Antibody design against the flagellar chaperone FlgA

The binder covers a patch of strands and loops on FlgA, the flagellar basal body P-ring formation chaperone of Enterobacter. The surface mixes charged side chains, small hydrophobic ones and exposed strand backbone. The binder is an antibody Fv, with residues numbered sequentially along each chain. Every structure here is a computed model, and every binding outcome is a prediction from those models rather than a measurement.

Target sequence: MTQVDDVVGMTVKRRIRDRQPITKHQLDMPLLVERGQRVMMVAVQNGVEARTVGEAMKKGRKGETIKVKNQSSGKVVTAVVTERGVVQTVNDSTL

Starting design: VH: EVQLQQSGTVLARPGASVKMSCEASGYTADNYGIHWVKQRPGQGLEWIGAIWSASGRISYIQKFKGKAKLTAVTSTTSVYMELSSLTNEDSAVYYCTLENFPRGDYYWGQGTLVTVSA VL: EIVLTQSPVTLSVTPGDSVSLSCRASRDIGKNLHWFQQTSHESPRLLIKYASESVSGIPSRFSGSGSGTDFTLSINSVETEDFGMYFCQQVLLDVMTFGGGTKLEIK

The two are predicted to dock like this:
Amino acid sequence: MTQVDDVVGMTVKRRIRDRQPITKHQLDMPLLVERGQRVMMVAVQNGVEARTVGEAMKKGRKGETIKVKNQSSGKVVTAVVTERGVVQTVNDSTL
Amino acid sequence: EVQLQQSGTVLARPGASVKMSCEASGYTADNYGIHWVKQRPGQGLEWIGAIWSASGRISYIQKFKGKAKLTAVTSTTSVYMELSSLTNEDSAVYYCTLENFPRGDYYWGQGTLVTVSA
Amino acid sequence: EIVLTQSPVTLSVTPGDSVSLSCRASRDIGKNLHWFQQTSHESPRLLIKYASESVSGIPSRFSGSGSGTDFTLSINSVETEDFGMYFCQQVLLDVMTFGGGTKLEIK
């Protein structure tokens, strides 16, 4: 027989005053990259984030894997679409 | 057009702290970062750190870890830099700049002059 | 951290001369290098992005070249408003760095 203390404590989360960033006004529900679009390619190496410009070789939504051409090297690598205009390289690919 | 307005001149004593602001206005569709740059009189540019709009990530160059602290109000349009344990070496102009990417354009604030004197 | 070495430290020229400024990176950064100009006590301005891309509003006499570790800013026929400081910046890493600068001064 359990005595239940029904003290309903409403935990009031602190109100966070929202300010919209000056760039993105929407969540990325639709296509985040288009074929031929200039994108930022991101890789993490030893806790440091590296980034470089690439070209998306097909369209993609968040989480989709697409091929991207590195503008500096000309190499085509596989990357995951993470944000509008941003992809993250997979495996141990370097930029 | 993107514009950055920085807070006014600071006169401070050694050992104190200062908090300065950078207010971004205008519109850009790209991702961006707000960077902070130090310039002592007659010297070059030193990159301090940045806050990245999408992730909220903050990065610092090693020299300024523990010296500078970057914060933002609930969005990345208003950012602050606090400098602690001020010395004469902290006397400089401090710029904020907005970098949009992957486009690579930069928009600069007018600078905040900090003068530390005994 | 990536070190950028700019040379020469100072370059003295007469208006109308064409000049080249060098920036060398301590490791391969691809084309992830920007060039900035700072004249007088004003904020820096972006001249060239991603090693060689033009920037809107910048005179065509400014151009950039290079990739990897060696980069050049060229100014074709220097004008009087061009005297001042020039800085390169690596933008490969999310911990960025500037070069030490080149001062372009009137001879």
């Amino acid at each position: 027989m359990t005595q239940v203390d029904d003290v309903v404590g409403m935990t009031v989360k602190r109100r966070i005053r929202d300010r919209q960033p000056i760039t993105k006004h929407q969540l990325d529900m639709p296509l985040l990259v288009e074929r031929g679009q200039r994108v930022m390619m991101v890789a993490v190496q030893n806790g440091v984030e590296a980034r470089t410009v690439g070209e998306a070789m097909k369209k993609g939504r968040k989480g989709e894997t697409i091929k991207v051409k590195n503008q500096s090297s000309g190499k085509v690598v596989t990357a995951v679409v993470t944000e509008r205009g941003v992809v993250q390289t997979v495996n141990d690919s370097t930029l | 057009e993107v514009q950055l307005q920085q807070s006014g001149t600071v006169l401070a004593r050694p050992g104190a702290s200062v908090k300065m602001s950078c207010e971004a206005s205008g519109y850009t569709a790209d991702n961006y970062g707000i960077h902070w740059v130090k310039q002592r009189p007659g010297q070059g540019l030193e990159w301090i750190g940045a806050i990245w709009s999408a992730s909220g990530r903050i990065s610092y160059i090693q020299k300024f870890k523990g010296k500078a602290k970057l914060t933002a109000v609930t969005s990345t349009t208003s950012v602050y830099m606090e400098l602690s344990s001020l010395t004469n070496e902290d006397s400089a102009v401090y710029y904020c700049t907005l970098e949009n990417f992957p486009r690579g354009d930069y928009y600069w604030g007018q600078g905040t002059l900090v003068t530390v004197s005994a | 951290e990536i070190v950028l070495t700019q040379s020469p430290v100072t370059l003295s020229v007469t208006p109308g001369d064409s000049v080249s400024l060098s920036c060398r990176a301590s490791r391969d950064i691809g084309k992830n290098l920007h060039w900035f100009q700072q004249t007088s006590h004003e904020s820096p301005r972006l001249l060239i992005k991603y090693a060689s891309e033009s920037v809107s509003g910048i005179p065509s006499r400014f151009s950039g070249s290079g990739s990897g570790t060696d980069f050049t800013l060229s100014i074709n026929s220097v004008e009087t408003e061009d005297f001042g400081m020039y800085f390169c910046q690596q933008v490969l890493l999310d911990v960025m760095t500037f070069g030490g600068g080149t001062k372009l001064e009137i001879k």

At the start, the third light-chain loop runs along target Val48 to Arg51, making backbone hydrogen bonds. The third heavy-chain loop rests on target Arg38, Val39 and Met40. Salt bridges join heavy Arg57 to target Glu49, heavy Glu99 to target Arg51, and light Glu53 to target Arg38.

The first trial is light Gly30→Glu, and predicted affinity rises. Glycine, in the first light-chain loop, only grazes target Ser72. Glutamate packs against that serine and hydrogen bonds to target Thr52 and Asn70, so its reach and acceptor oxygens probably explain the gain. Light Arg27 also picks up a hydrogen bond to target Gln45. This variant becomes the working design.

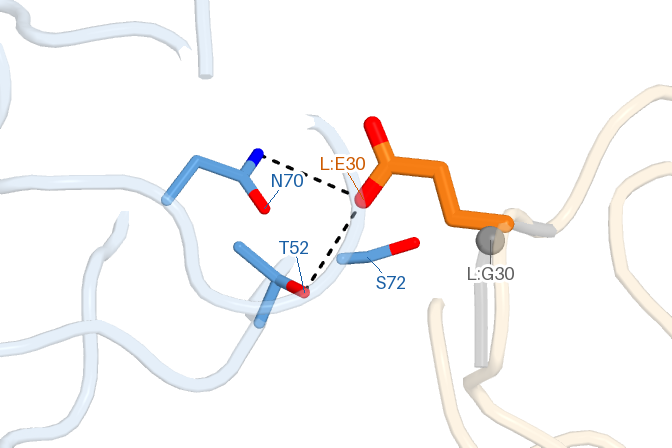
Light Gly30→Glu beside target Thr52, Asn70 and Ser72, with the old side chain gray, the new one orange and target residues blue. In every panel, a dashed line is a polar contact in that particular model; the discussion ignores those that don't recur across predictions.

With light Asn32→Ser, in the same loop, computed binding drops sharply. Asparagine packs on target Thr52 and hydrogen bonds to it, whereas the shorter serine seems unable to reach well enough for either. Heavy Phe101 gains contacts nearby, but light Tyr50 loses its packing on target Arg38 and light Glu53 its bond to target Gln71. Asparagine stays.

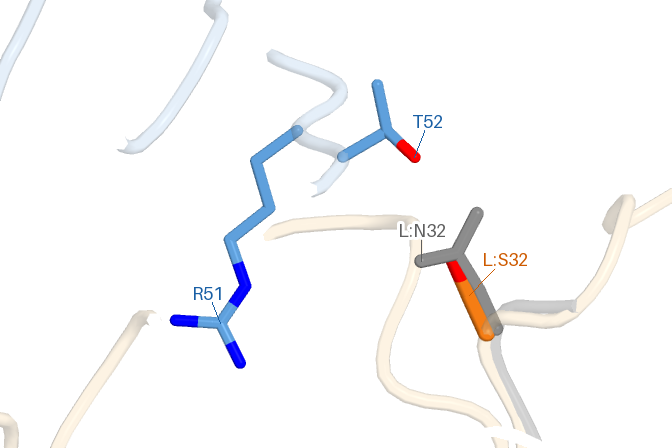
Light Asn32→Ser with target Arg51 and Thr52.

Light Leu93→Asn makes the design far less likely to bind, by the model. Leucine, in the third light-chain loop, covers target Val48 and Ala50. The variant has no reliable placement, so its contacts are unknown, but a polar amide is plausibly a poor partner for two hydrocarbon side chains. Leucine is retained.

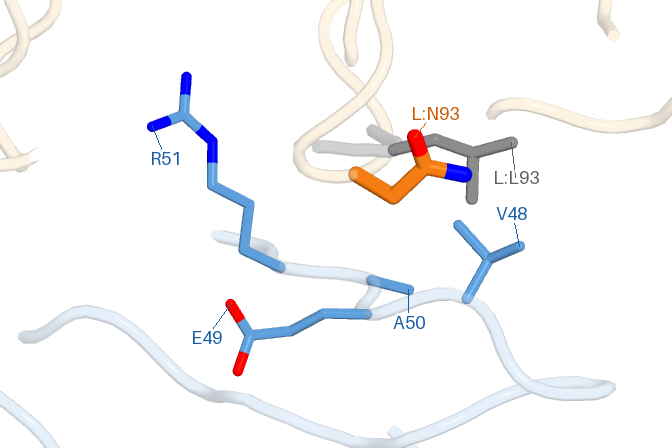
Light Leu93→Asn, laid onto the earlier design's pose, with target Val48, Glu49, Ala50 and Arg51.

Light Arg27→Ser leaves predicted affinity about level. The first-loop arginine's hydrogen bond to target Gln45 disappears, serine finds no lasting partner, and light Leu93 slips off target Val48. The Gln45 bond therefore looks dispensable. With nothing gained, the working design keeps arginine.

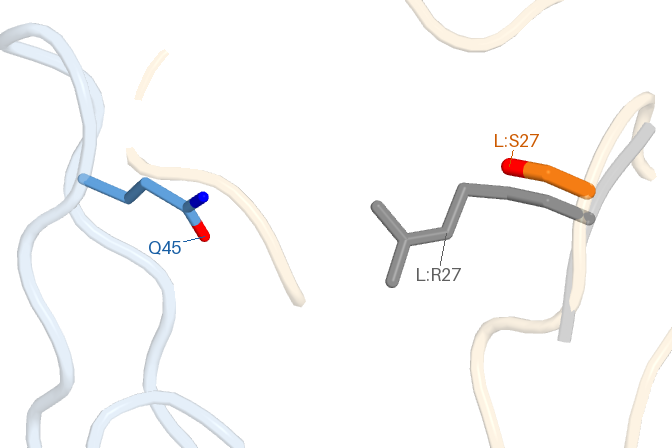
Light Arg27→Ser with target Gln45.

For light Leu92→Ile, the modelled interface deteriorates severely. This third-loop leucine packs on target Ala50 while its backbone bonds to that of target Arg51. The isoleucine variant cannot be positioned with confidence. Since the two residues are isomers, shape is the likely issue: branching at the beta carbon may crowd the paired backbones.

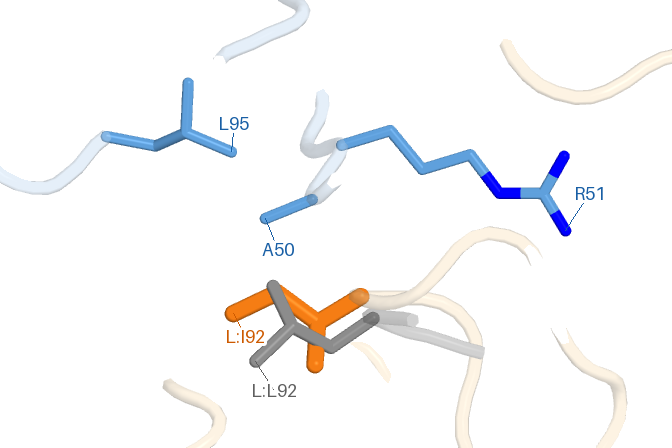
Light Leu92→Ile with target Ala50, Arg51 and Leu95.

Light Leu92→Val also sends computed binding far down, again without a dependable model of the complex. Valine shares isoleucine's beta branch and offers less surface to target Ala50, which supports the same inference. Neither mutation is adopted.

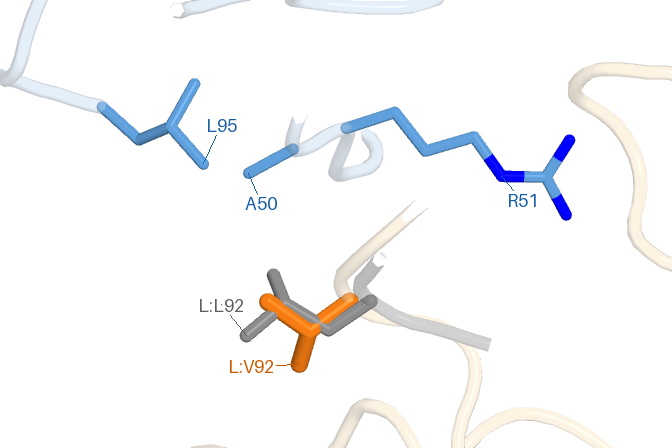
Light Leu92→Val, laid onto the earlier design's pose, with target Ala50, Arg51 and Leu95.

The next trial combines light Leu92→Gly and light Asp94→Gly, and predicted affinity falls steeply. The original residues pack on target Ala50 and Glu49 and pair with the backbone of target Arg51 and Glu49, respectively. The variant's placement is uncertain. Two glycines remove side-chain packing and may loosen the loop, though their effects cannot be separated. Both are discarded.

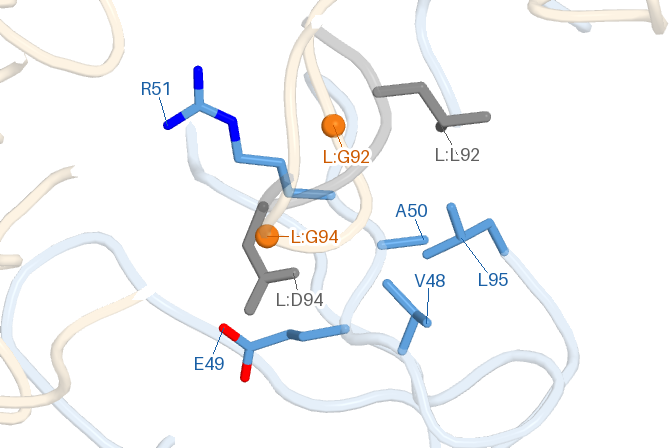
Light Leu92→Gly and Asp94→Gly, laid onto the earlier design's pose, with target Val48 through Arg51 and Leu95.

Heavy Arg103→Tyr together with light Leu93→Ala is much less likely to bind, by the model. In the third heavy-chain loop, tyrosine packs on target Arg38, which arginine only brushed. Alanine, however, gives up leucine's cover of target Val48 and Ala50. Light Arg27, Glu30 and Tyr50 also lose contacts with target Gln45, Thr52 and Arg38, respectively. The lost leucine is a reasonable suspect given the asparagine result, but neither mutation is tested alone, and neither is kept.

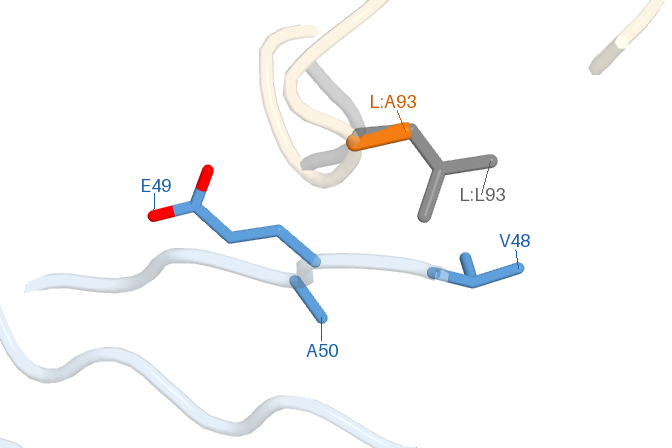
Light Leu93→Ala with target Val48, Glu49 and Ala50.

Computed binding goes down with light Asp94→Lys. Aspartate sits close to the like charge of target Glu49, so reversing it might seem attractive. Lysine keeps the backbone bond and packing there but forms no salt bridge. It also lies against target Arg51, from which heavy Trp52 loses its packing. A long positive side chain may simply trade one repulsion for another, and aspartate remains.

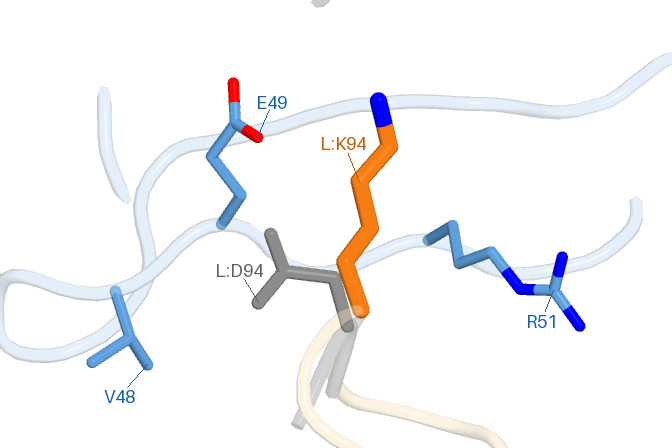
Light Asp94→Lys with target Val48, Glu49 and Arg51.

Light Glu30→Thr brings a large fall in predicted affinity. The hydrogen bonds to target Thr52 and Asn70 vanish, and threonine, like the original glycine, scarcely meets target Ser72. Heavy Phe101 gains packing while light Tyr50 leaves target Arg38. A short polar residue apparently cannot span this gap, so glutamate stays.

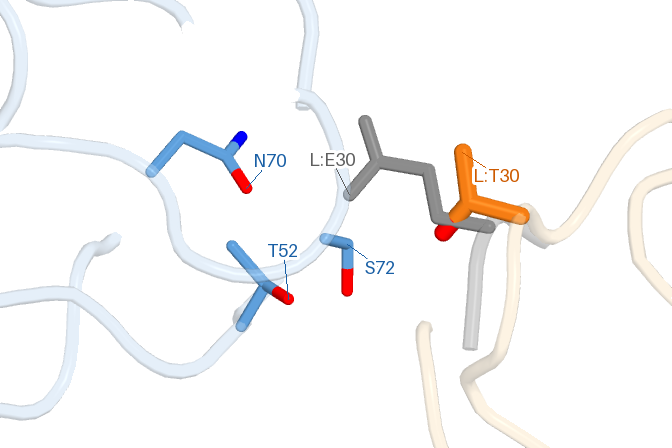
Light Glu30→Thr with target Thr52, Asn70 and Ser72.

After light Val91→Glu, the design is far less likely to bind, by the model. This third-loop valine bonds to target Arg51 through its backbone, and the variant yields no trustworthy arrangement. The contacts do not explain the loss, although target Arg51 already has an acidic partner in heavy Glu99. Valine is kept.

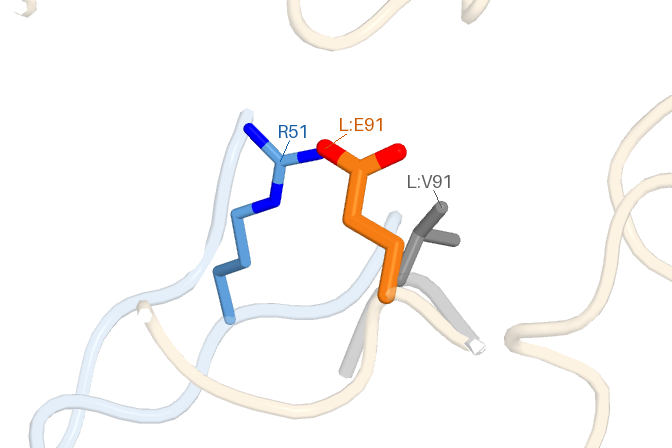
Light Val91→Glu, laid onto the earlier design's pose, with target Arg51.

With light Asp94→Ser, the modelled interface improves. Serine preserves the backbone bond and packing with target Glu49, removes the neighbouring negative charge, and adds hydrogen bonds to target Glu49 and Arg51. A small neutral residue seems to suit a spot flanked by opposite charges. The gain comes despite lost hydrogen bonds from light Arg27, Glu30 and Val91 to target Gln45, Thr52 and Arg51, respectively. Serine joins Glu30 in the working design.

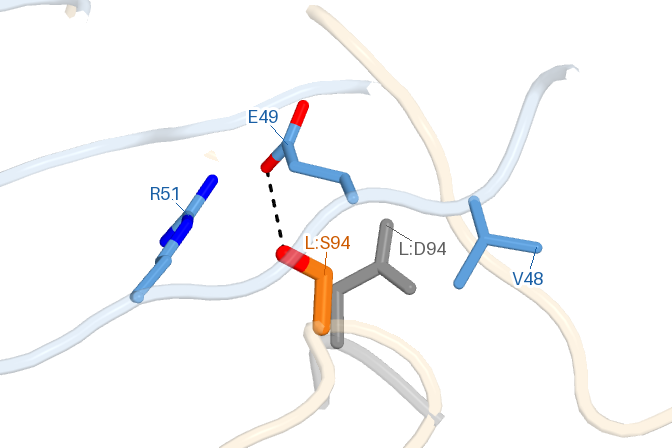
Light Asp94→Ser with target Val48, Glu49 and Arg51.

Light Leu93→Arg lowers computed binding drastically. Leucine at this stage packs on target Ala50, and the arginine variant has no convincing placement. A long charged side chain probably suits this hydrophobic spot no better than asparagine does. Leucine stays.

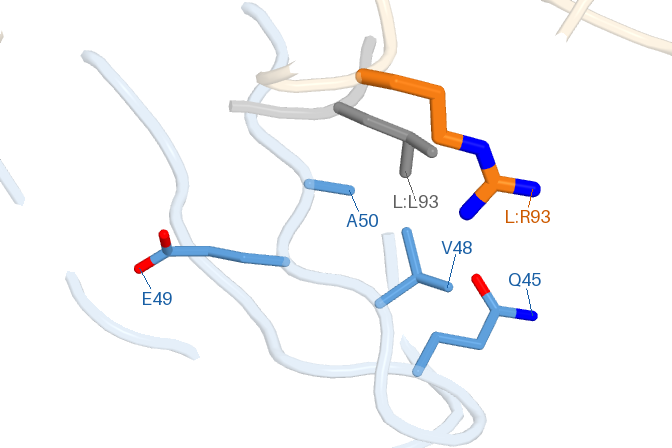
Light Leu93→Arg with target Gln45, Val48, Glu49 and Ala50.

Predicted affinity is essentially unchanged by light Ser94→Thr. Threonine keeps the backbone bond to target Glu49 and packs on target Glu49 and Arg51, but lacks serine's additional hydrogen bonds. Being small and uncharged may therefore matter more here than those bonds. The working design retains serine.

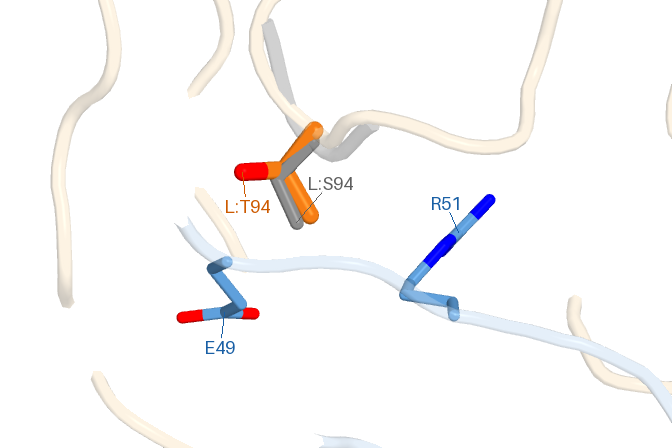
Light Ser94→Thr with target Glu49 and Arg51.

Heavy Pro102→Leu causes the modelled interface to deteriorate greatly. Proline, in the third heavy-chain loop, packs on target Arg38, Val39 and Met40, and its backbone bonds to Arg38. Leucine keeps the packing and reaches target Gly85, but loses that bond. Heavy Phe101 and light Leu93 gain packing, while heavy Ala54 leaves target Glu83 and light Glu30 and Tyr50 leave target Asn70 and Arg38. Proline's ring may hold the loop in a shape that extra hydrophobic contact cannot replace, and it is retained.

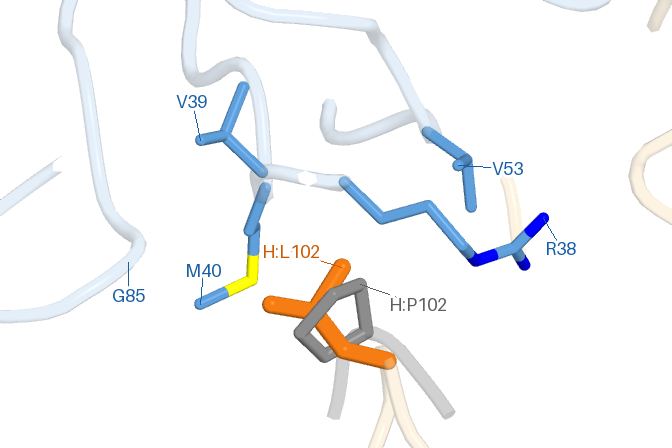
Heavy Pro102→Leu with target Arg38, Val39, Met40, Val53 and Gly85.

Pairing heavy Trp52→Tyr with light Leu92→Phe makes predicted affinity rise. In the second heavy-chain loop, tyrosine only skims target Arg51, where tryptophan packed. Phenylalanine maintains leucine's contact with target Ala50 and backbone bond to Arg51, and extends to target Leu95. It is large, hydrophobic and free of a beta branch, consistent with the earlier results at this position. Heavy Asn31 gains a bond to target Glu83, heavy Phe101 packs on target Val86, and light Glu30 switches its bond from target Asn70 to Thr52. Heavy Pro102 loses its bond to target Arg38, and light Tyr50 its packing there. Neither mutation can be credited alone, and both are carried forward.

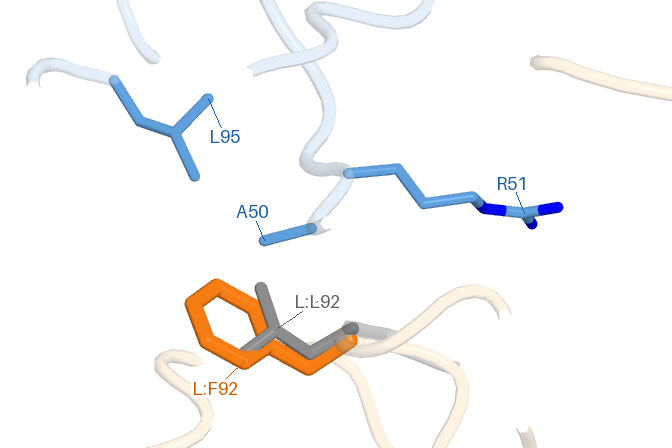
Light Leu92→Phe with target Ala50, Arg51 and Leu95, the old binder laid onto the new pose.

The best design overall carries heavy Trp52→Tyr and light Gly30→Glu, Leu92→Phe and Asp94→Ser. Its computed binding is far above that of the start, and its interface is modelled with confidence.

Final design: VH: EVQLQQSGTVLARPGASVKMSCEASGYTADNYGIHWVKQRPGQGLEWIGAIYSASGRISYIQKFKGKAKLTAVTSTTSVYMELSSLTNEDSAVYYCTLENFPRGDYYWGQGTLVTVSA VL: EIVLTQSPVTLSVTPGDSVSLSCRASRDIEKNLHWFQQTSHESPRLLIKYASESVSGIPSRFSGSGSGTDFTLSINSVETEDFGMYFCQQVFLSVMTFGGGTKLEIK

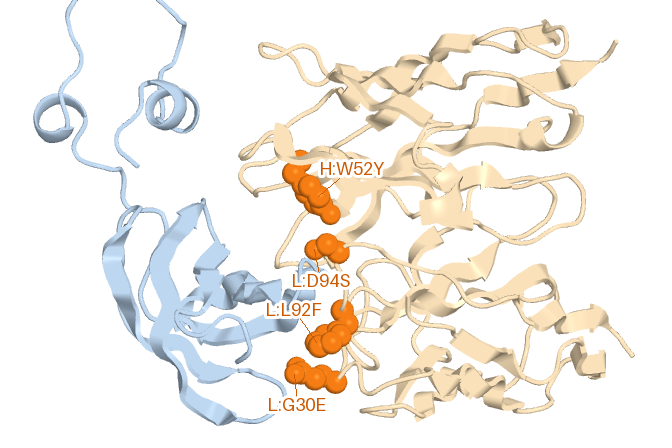
The whole final complex, with the target pale blue, the binder pale orange and side chains that differ from the start as orange spheres.

The predictions favor a binder that pairs its backbone with target Glu49 and Arg51 and covers the neighbouring hydrophobic residues. That means leucine or phenylalanine at light 92 over target Ala50, leucine at light 93 over target Val48 and Ala50, and serine or threonine at light 94 beside target Glu49. Around target Thr52, they favor polar side chains with enough reach, namely light Glu30 and Asn32. Heavy Pro102 suits target Arg38 to Met40. The three starting salt bridges persist, though no trial tests them directly, while light 27 appears tolerant. The predictions argue against beta branching at light 92, polar or charged residues at light 93, either charge at light 94, glutamate at light 91, shorter residues at light 30 and 32, and leucine in place of heavy Pro102.